The chemical problem at this site is a mixed surface, where exposed strand backbone, hydrophobic side chains and charged groups all need suitable partners. The target is a large polyvalent protein associated domain-containing protein from Enterobacterales, possibly a single domain of it, and the binder is a 70-residue miniprotein. Every structure and binding outcome here is computed, with no affinity measurements behind it.

Target sequence: MSYNDCIETGNGLFHHPTALKGRRFKMNTQKNETEITPVDVLVHWSESGDFPFENKTYSFEEFERAAALAASKTTEFYDKTKITVIFSNGIEYGCGLDLAAHDKKGFRDHCNKMIRYSDTPEGLDYYTRMGLIDCVNFLKSITWPTA

Starting binder sequence: MKKILLYFFWFRRNVVDEDGNDYDQYIIVVIVKDDDDDDGFPTVYVYTIYVDGDGNITVEVEVFKAPPPF

A model of the two together, with the target as the first chain:
């Protein structure tokens, strides 16, 4: 099963958002002074594209091992391997391995690319339309470990 | 008709609405290009998913024809 099949049928599976339409949301945090650092890296895969999905967790210091596992599970079709970073405040950010490269620096560079784009008038407008302003503000808040 | 996955990324956090209800919010961005689309812009799908404490799921979908956002 390709990722595209899920996209094409998403409307049929994901209708009925009306109960929450128009509501405002804010992040559920209690401390502004707590450093937000990357903690864990999670890899998910399925050989068949269907349940059950396998998973494995690494520490962020082991990012390269997680990326290597993720790369070993990539198929030749349109599906892409993904990697998820879990932060100290429980927030998760994930992306295709082609965006995160294969090491911690590559992942950080991807985050910084999003931040830099959000600092342009075009990028700010685009992220606003996509509802991604809070995501970018989160990316700006990350305290990265030293090499 | 064939779609080519260009990029995807997602963001998950806990959020609270104006009435104090807690949700897990997932924002999933999927960027695809139609094999036969001559317009040049990919299609961007943005899924916003809320899961409340009882496990009830609400899904919102937005669709854009736009360049990749980075």
């Amino acid at each position: 099963m390709s990722y595209n099949d899920c996209i094409e049928t998403g409307n049929g599976l994901f209708h009925h958002p009306t109960a929450l339409k128009g509501r405002r949301f804010k992040m559920n945090t209690q401390k502004n002074e707590t450093e937000i650092t990357p903690v864990d890296v999670l890899v998910h895969w399925s050989e068949s594209g269907d349940f059950p999905f396998e998973n494995k967790t690494y520490s962020f210091e082991e990012f390269e091992r997680a990326a290597a596992l993720a790369a070993s599970k990539t198929t030749e079709f349109y599906d892409k391997t993904k990697i998820t970073v879990i932060f100290s405040n429980g927030i998760e950010y994930g992306c295709g391995l082609d965006l995160a490269a294969h090491d911690k620096k590559g992942f950080r560079d991807h985050c910084n690319k999003m931040i830099r784009y959000s600092d342009t008038p075009e990028g700010l407008d685009y992220y606003t339309r996509m509802g991604l302003i809070d995501c970018v503000n989160f990316l700006k808040s990350i305290t990265w470990p030293t090499a | 008709m064939k779609k080519i996955l260009l990029y995807f990324f997602w963001f998950r956090r806990n959020v609270v609405d104006e009435d104090g209800n807690d949700y897990d919010q997932y924002i999933i961005v999927v960027i695809v290009k139609d094999d036969d689309d001559d317009d040049g812009f990919p299609t961007v799908y943005v899924y916003t998913i809320y899961v409340d404490g009882d496990g009830n799921i609400t899904v919102e979908v937005e669709v854009f024809k736009a360049p990749p956002p980075f």

The binder's first strand pairs with the target backbone along E92 to G96 and at K26 and N28, while its C-terminal tail lies near target Y126. Each step mutates the parent sequence, meaning the best binder so far, and is compared with it.

## Step 1: R13S and F70Y

Binder R13 rests on target M27 and I91 and forms a salt bridge with D134; the binder's terminal F70 touches target L99 and K113. Per the model, binding moves downward after R13S and F70Y. Serine loses D134, tyrosine loses L99, and the tail's hydrogen bonds to target Y126 and Y127 disappear. Either mutation could be responsible, and neither is kept.

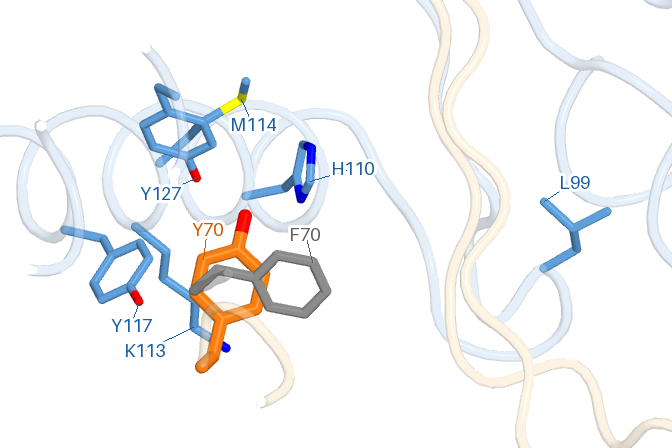
F70Y near target L99, K113 and M114, with the old side chain gray, the new one orange and target residues blue. Throughout, dashed lines are the polar contacts of just the one model drawn; the text goes by what most predictions agree on, which may be fewer bonds.

## Step 2: I28E

Binder I28, in strand 2, has no lasting target contact. I28E likely makes the binder neither tighter nor looser. Glutamate forms a salt bridge with target K82, but the cost of desolvating the charges may cancel the gain. The parent sequence stands.

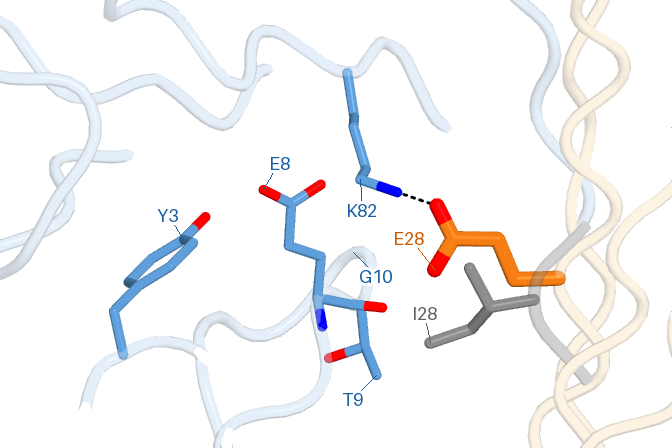
I28E beside target Y3 and K82.

## Step 3: L5V and F11Y

In strand 1, binder L5 touches target Y3, and binder F11 sits among target I91, Y93, D134, C135 and F138. With the parent sequence as the baseline, L5V and F11Y keep predicted affinity level. Valine only grazes target K80, while tyrosine retains I91, C135 and F138. An aromatic ring may suffice here, with or without a hydroxyl. Neither mutation is adopted.

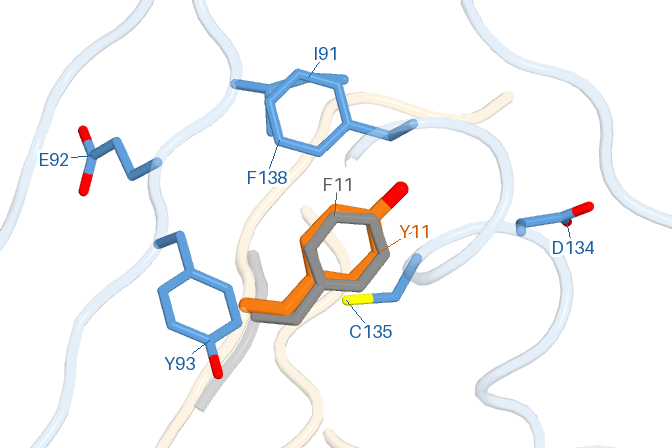
F11Y among target I91, Y93, C135 and F138.

## Step 4: Y45F

Binder Y45, in strand 3, makes no persistent contact with the target. Y45F probably makes no difference to predicted binding. Phenylalanine is equally unengaged, suggesting that the hydroxyl contributes little. Y45 stays.

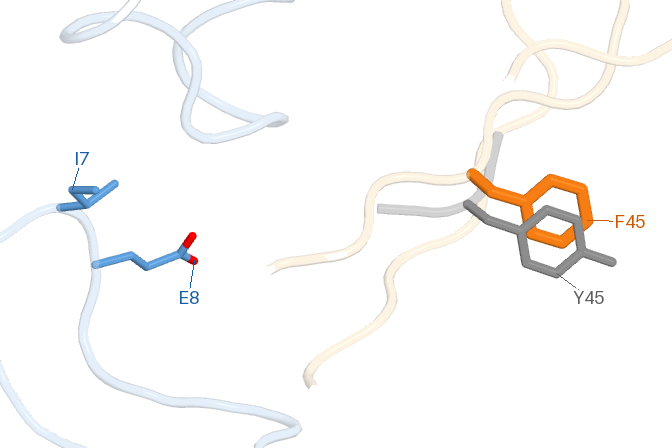
Y45F with target I7 and E8.

## Step 5: N14Q and P67Y

Binder N14 pairs its backbone with target N28; in the tail, binder P67 lies against target Y126 and accepts a backbone hydrogen bond from it. Should N14Q and P67Y be made, recognition is predicted to deteriorate. Glutamine preserves the pairing, but tyrosine scarcely reaches Y126 and the hydrogen bond goes. Proline's rigidity may position the tail, although the pair leaves this unproven. Both are discarded.

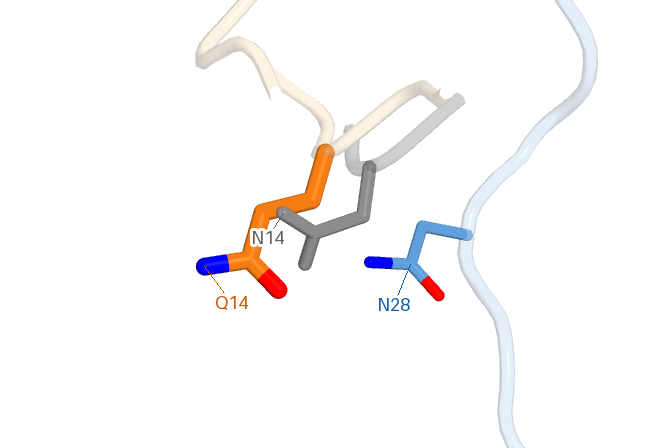
N14Q beside target N28.

## Step 6: A66W

Binder A66, also in the tail, lies against target Y126. The model indicates that the A66W binder should bind far less avidly than the parent sequence. Tryptophan still touches Y126, but binder P67 and P69 lose their hydrogen bonds to target Y126 and Y127. The bulky indole probably displaces the tail, and alanine is retained.

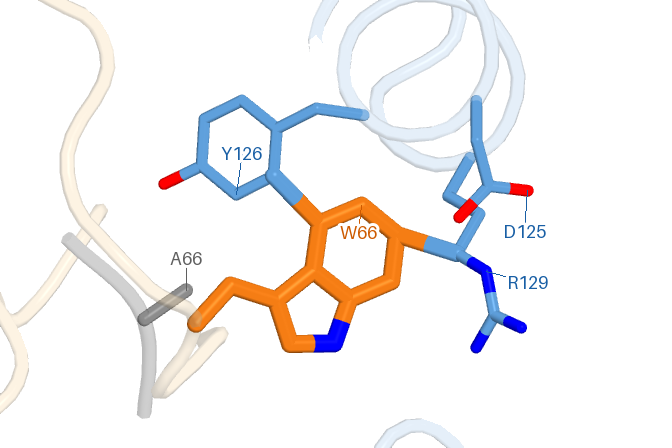
A66W near target D125, Y126 and R129.

## Step 7: V29L

Binder V29, in strand 2, meets the hydrophobic target residues M130 and L132. Per the model, V29L moves binding downward. Leucine keeps L132 but loses M130, which binder V44 now touches. Valine's compact, branched shape may suit both the strand and this patch better, and it stays.

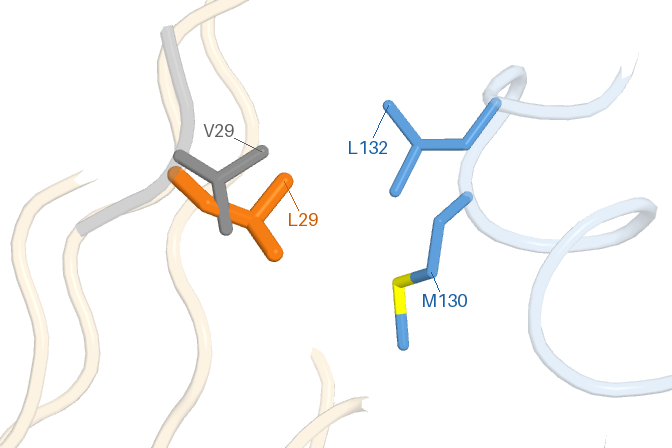
V29L against target M130 and L132.

## Step 8: R13G

Binder R13 spans target M27, I91 and D134. R13G likely yields a looser binder in the model. Glycine loses M27 and the D134 salt bridge and only brushes I91. Removing the side chain plausibly uncovers hydrophobic surface and makes the strand more flexible. The parent sequence is unchanged.

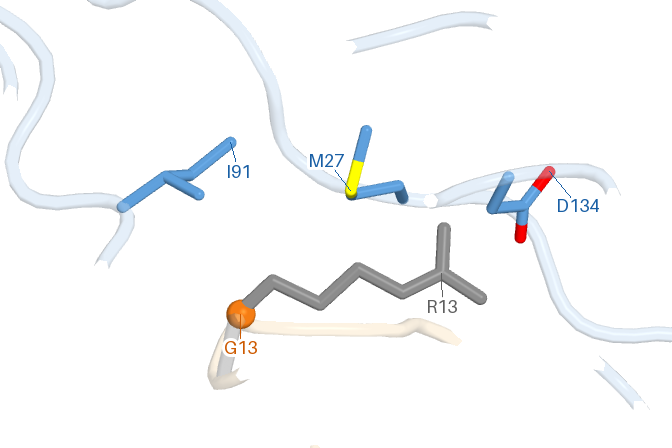
R13G with target M27, I91 and D134.

## Step 9: K2E

Binder K2, in the N-terminal loop, has no stable target contact. Against the parent baseline, K2E raises predicted affinity. Glutamate finds no partner either, while binder F11 trades target I91, D134 and F138 for L132 and L139. The charge reversal may act indirectly, but the contacts do not explain the gain. K2E enters the parent sequence.

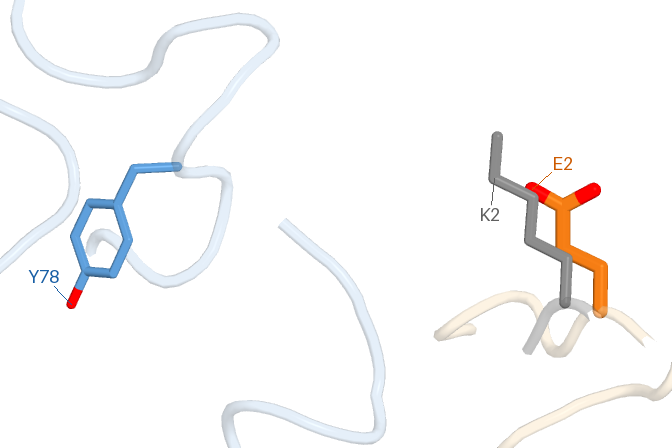
K2E with target Y78.

## Step 10: V15K and E18W

Binder V15, in strand 1, rests on target F25 and K26; binder E18, in the following loop, skims target R23 and R24. Together, V15K and E18W probably impair predicted binding severely. The model cannot place this binder reliably, so no new contacts can be described. Adding a positive charge and removing a negative one beside basic target residues may be unfavorable. Both mutations are dropped.

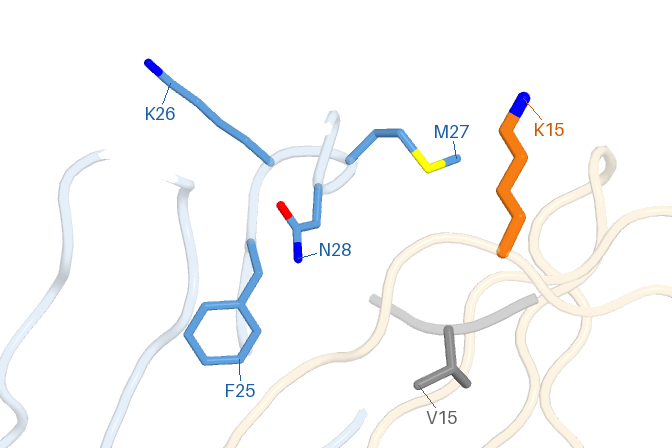
V15K near target F25, K26, M27 and N28.

## Step 11: F8E and E62D

Binder F8 touches target K80, K82, C95 and G96, pairing its backbone with G96; binder E62, in strand 4, forms a salt bridge with target R129. Should F8E and E62D be made, recognition is expected to improve. E8 preserves the pairing and adds a salt bridge with target K82 and a hydrogen bond to Y3, while D62 still engages R129. A carboxylate plausibly suits this lysine-flanked spot better than a phenyl ring, though neither mutation is tested alone. Both join the parent sequence.

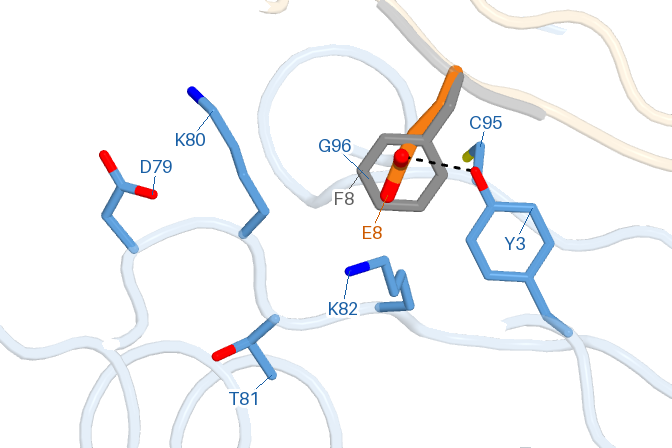
F8E among target Y3, K80, K82 and G96.

## Step 12: Y7V and F64Y

Binder Y7, in strand 1, covers target L99, and binder F64, in strand 4, meets target Y126 and R129. With Y7V and F64Y, the modelled binder should bind less avidly than the parent sequence. Valine hardly reaches L99, which binder F9 also loses. Y64 touches target M130 and hydrogen bonds to the R129 backbone. Poorer coverage of L99 is one possible cause, and neither mutation is kept.

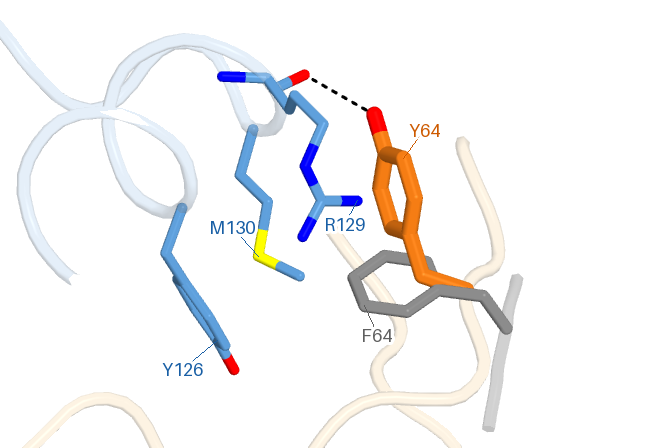
F64Y near target Y126, R129 and M130.

## Step 13: V16N and P67D

Binder V16 pairs its backbone with target K26 and touches N28; binder P67 hydrogen bonds through its backbone to target Y126. Per the model, binding moves downward after V16N and P67D. Asparagine adds a hydrogen bond to N28, but aspartate loses the one to Y126, and binder P69 releases target Y127 and M130. As in step 5, replacing proline may unsettle the tail. The parent sequence stands.

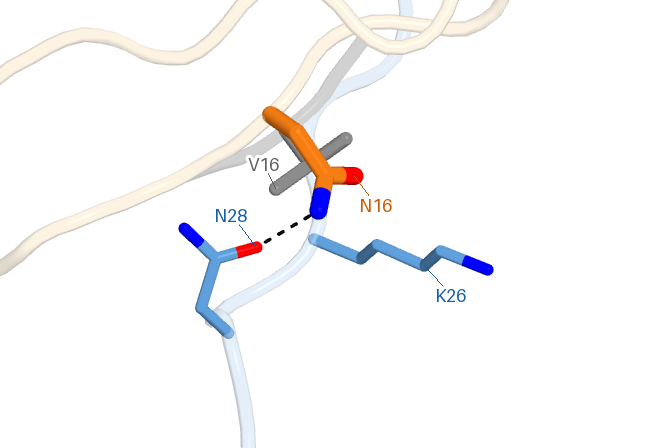
V16N beside target K26 and N28.

## Step 14: I57V

Binder I57, in strand 4, touches the target's N-terminal M1. I57V likely leaves predicted binding neither tighter nor looser. The shorter valine loses M1, so that contact appears dispensable. The mutation is not carried forward.

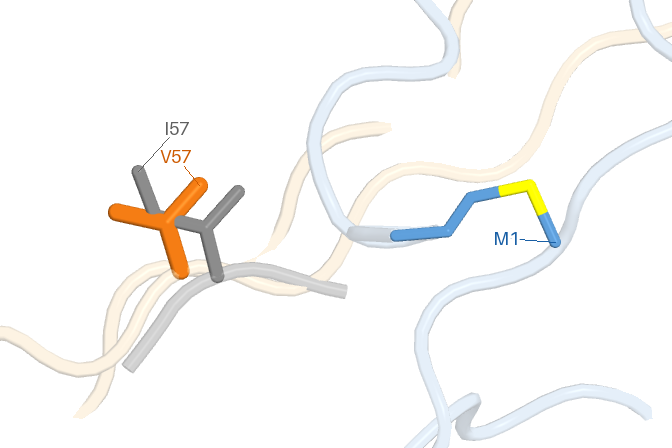
I57V near target M1.

## Step 15: V29A and E60L

Binder V29 rests on target M130, and binder E60, in strand 4, grazes target K21. Relative to the parent baseline, V29A and E60L lower predicted affinity. Leucine gains target P17, but alanine makes only glancing contact with M130 and L132. Together with step 7, this suggests that valine is the best fit of the three, although E60L may share the blame. Both are discarded.

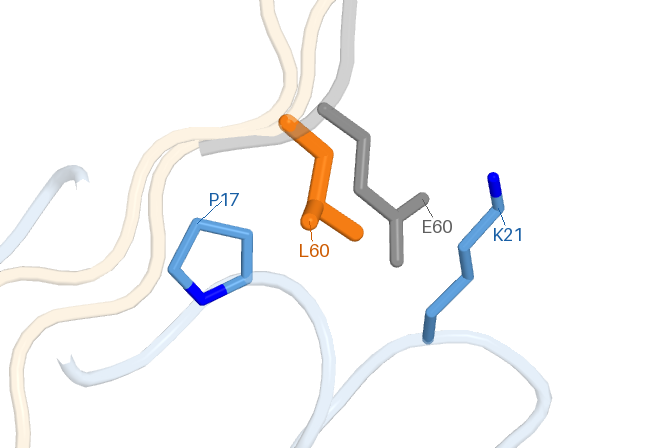
E60L near target P17 and K21.

## Step 16: N14S and Y23F

Binder N14 hydrogen bonds to target N28 through both backbone and side chain; binder Y23, in strand 2, covers target L20 and F25 and hydrogen bonds to R23. N14S and Y23F probably make no difference to modelled binding. The side-chain hydrogen bonds go, but backbone pairing and ring packing persist, and these seem to matter more. Neither mutation is adopted.

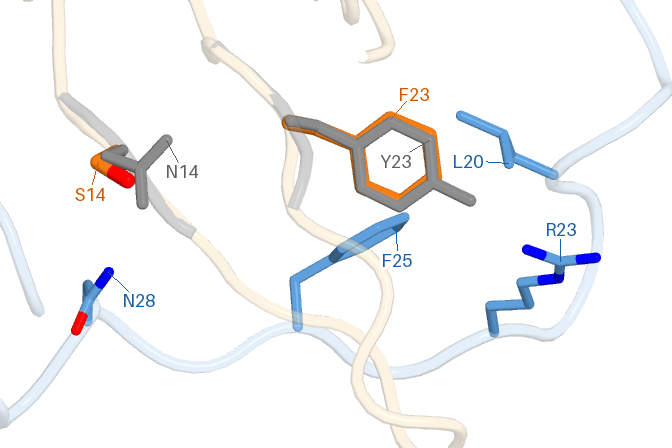
N14S and Y23F with target L20, R23, F25 and N28.

## Step 17: D22I

Binder D22, in strand 2, only brushes target N28. Should D22I be made, recognition is predicted to deteriorate sharply. Isoleucine finds no lasting partner and the binder shifts: its Y7 now pairs with target G96, and its E8 leaves target K82 for Y93. Aspartate may stabilize the adjacent turn and thereby the strand register, an effect that direct contacts would not reveal. D22 stays.

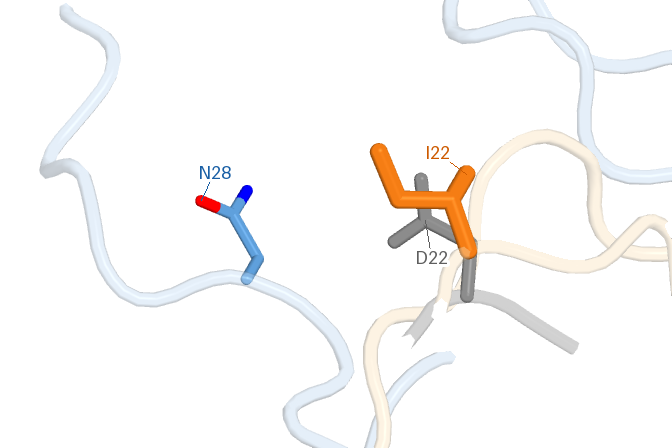
D22I near target N28.

## Step 18: T58S

Binder T58, in strand 4, touches target L20. In the model, the T58S binder should bind about as avidly as the parent sequence. Serine keeps the contact, so the methyl group seems unnecessary. The parent sequence is unchanged.

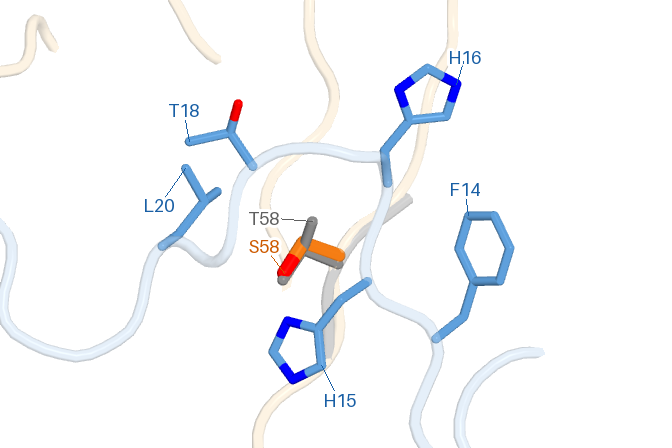
T58S near target H16, T18 and L20.

## Step 19: R12K and R13I

Binder R12 engages target E92 through backbone pairing and a salt bridge; binder R13 touches target I91 and C135 and forms a salt bridge with D134. Per the model, binding moves neither up nor down after R12K and R13I. Lysine preserves the E92 interactions, while isoleucine gives up D134 but covers M27, I91 and C135. Given the results with serine and glycine, bulk at position 13 may matter more than charge. Neither mutation is kept.

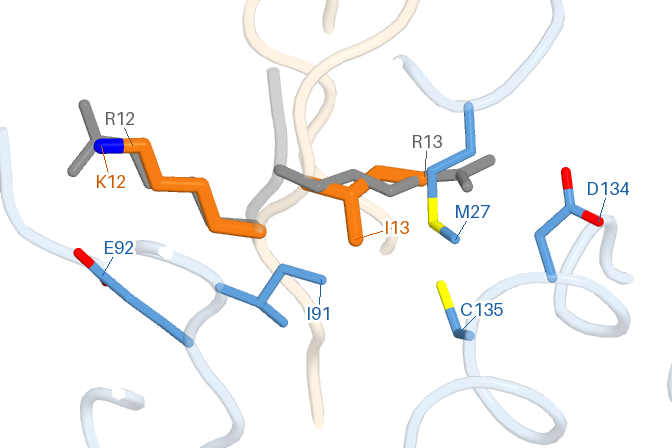
R12K and R13I with target M27, I91, E92, D134 and C135.

## What the target favors

The best design is the parent sequence from step 11, which carries K2E, F8E and E62D and is predicted to bind better than the starting binder, with a confidently modelled interface.

Final binder sequence: MEKILLYEFWFRRNVVDEDGNDYDQYIIVVIVKDDDDDDGFPTVYVYTIYVDGDGNITVEVDVFKAPPPF

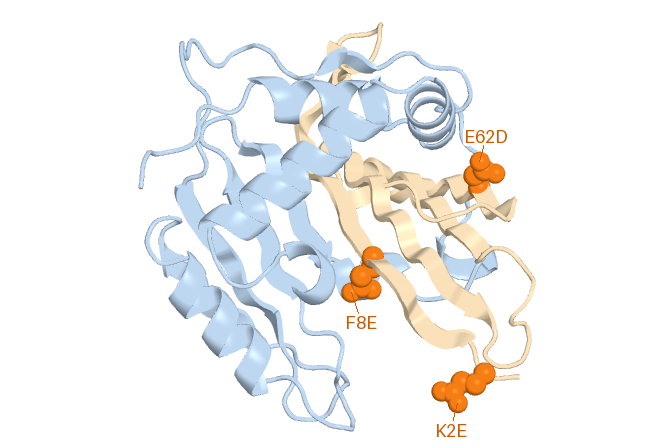
The final complex, with the target pale blue, the binder pale orange and side chains that differ from the start as orange spheres.

The predictions favor a first strand held in register, with binder positions 8, 10, 12, 14 and 16 pairing with target G96, G94, E92, N28 and K26. Aromatic side chains at binder positions 7, 9 and 11 cover the hydrophobic surface around target L99, M114 and L132, and position 13 appears to need enough bulk to cover target I91. Binder V15 and an aromatic at 23 meet target F25, while V29 fits target M130.

Around this core, the favored design places acids at binder positions 8 and 62, facing target K82 and R129, and a base at 12, facing target E92. It also carries glutamate at 2, for reasons the contacts leave open. In the tail, small A66 and the prolines at 67 and 69 lie near target Y126 and Y127, with F70 reaching target L99.

The predictions argue most strongly against tryptophan at binder position 66, isoleucine at 22, and lysine at 15 combined with tryptophan at 18. They also disfavor very small residues at 13 and leucine at 29 and, less certainly, alanine at 29 or replacement of P67. Conservative changes at 45, 57 and 58 are tolerated but bring no predicted gain.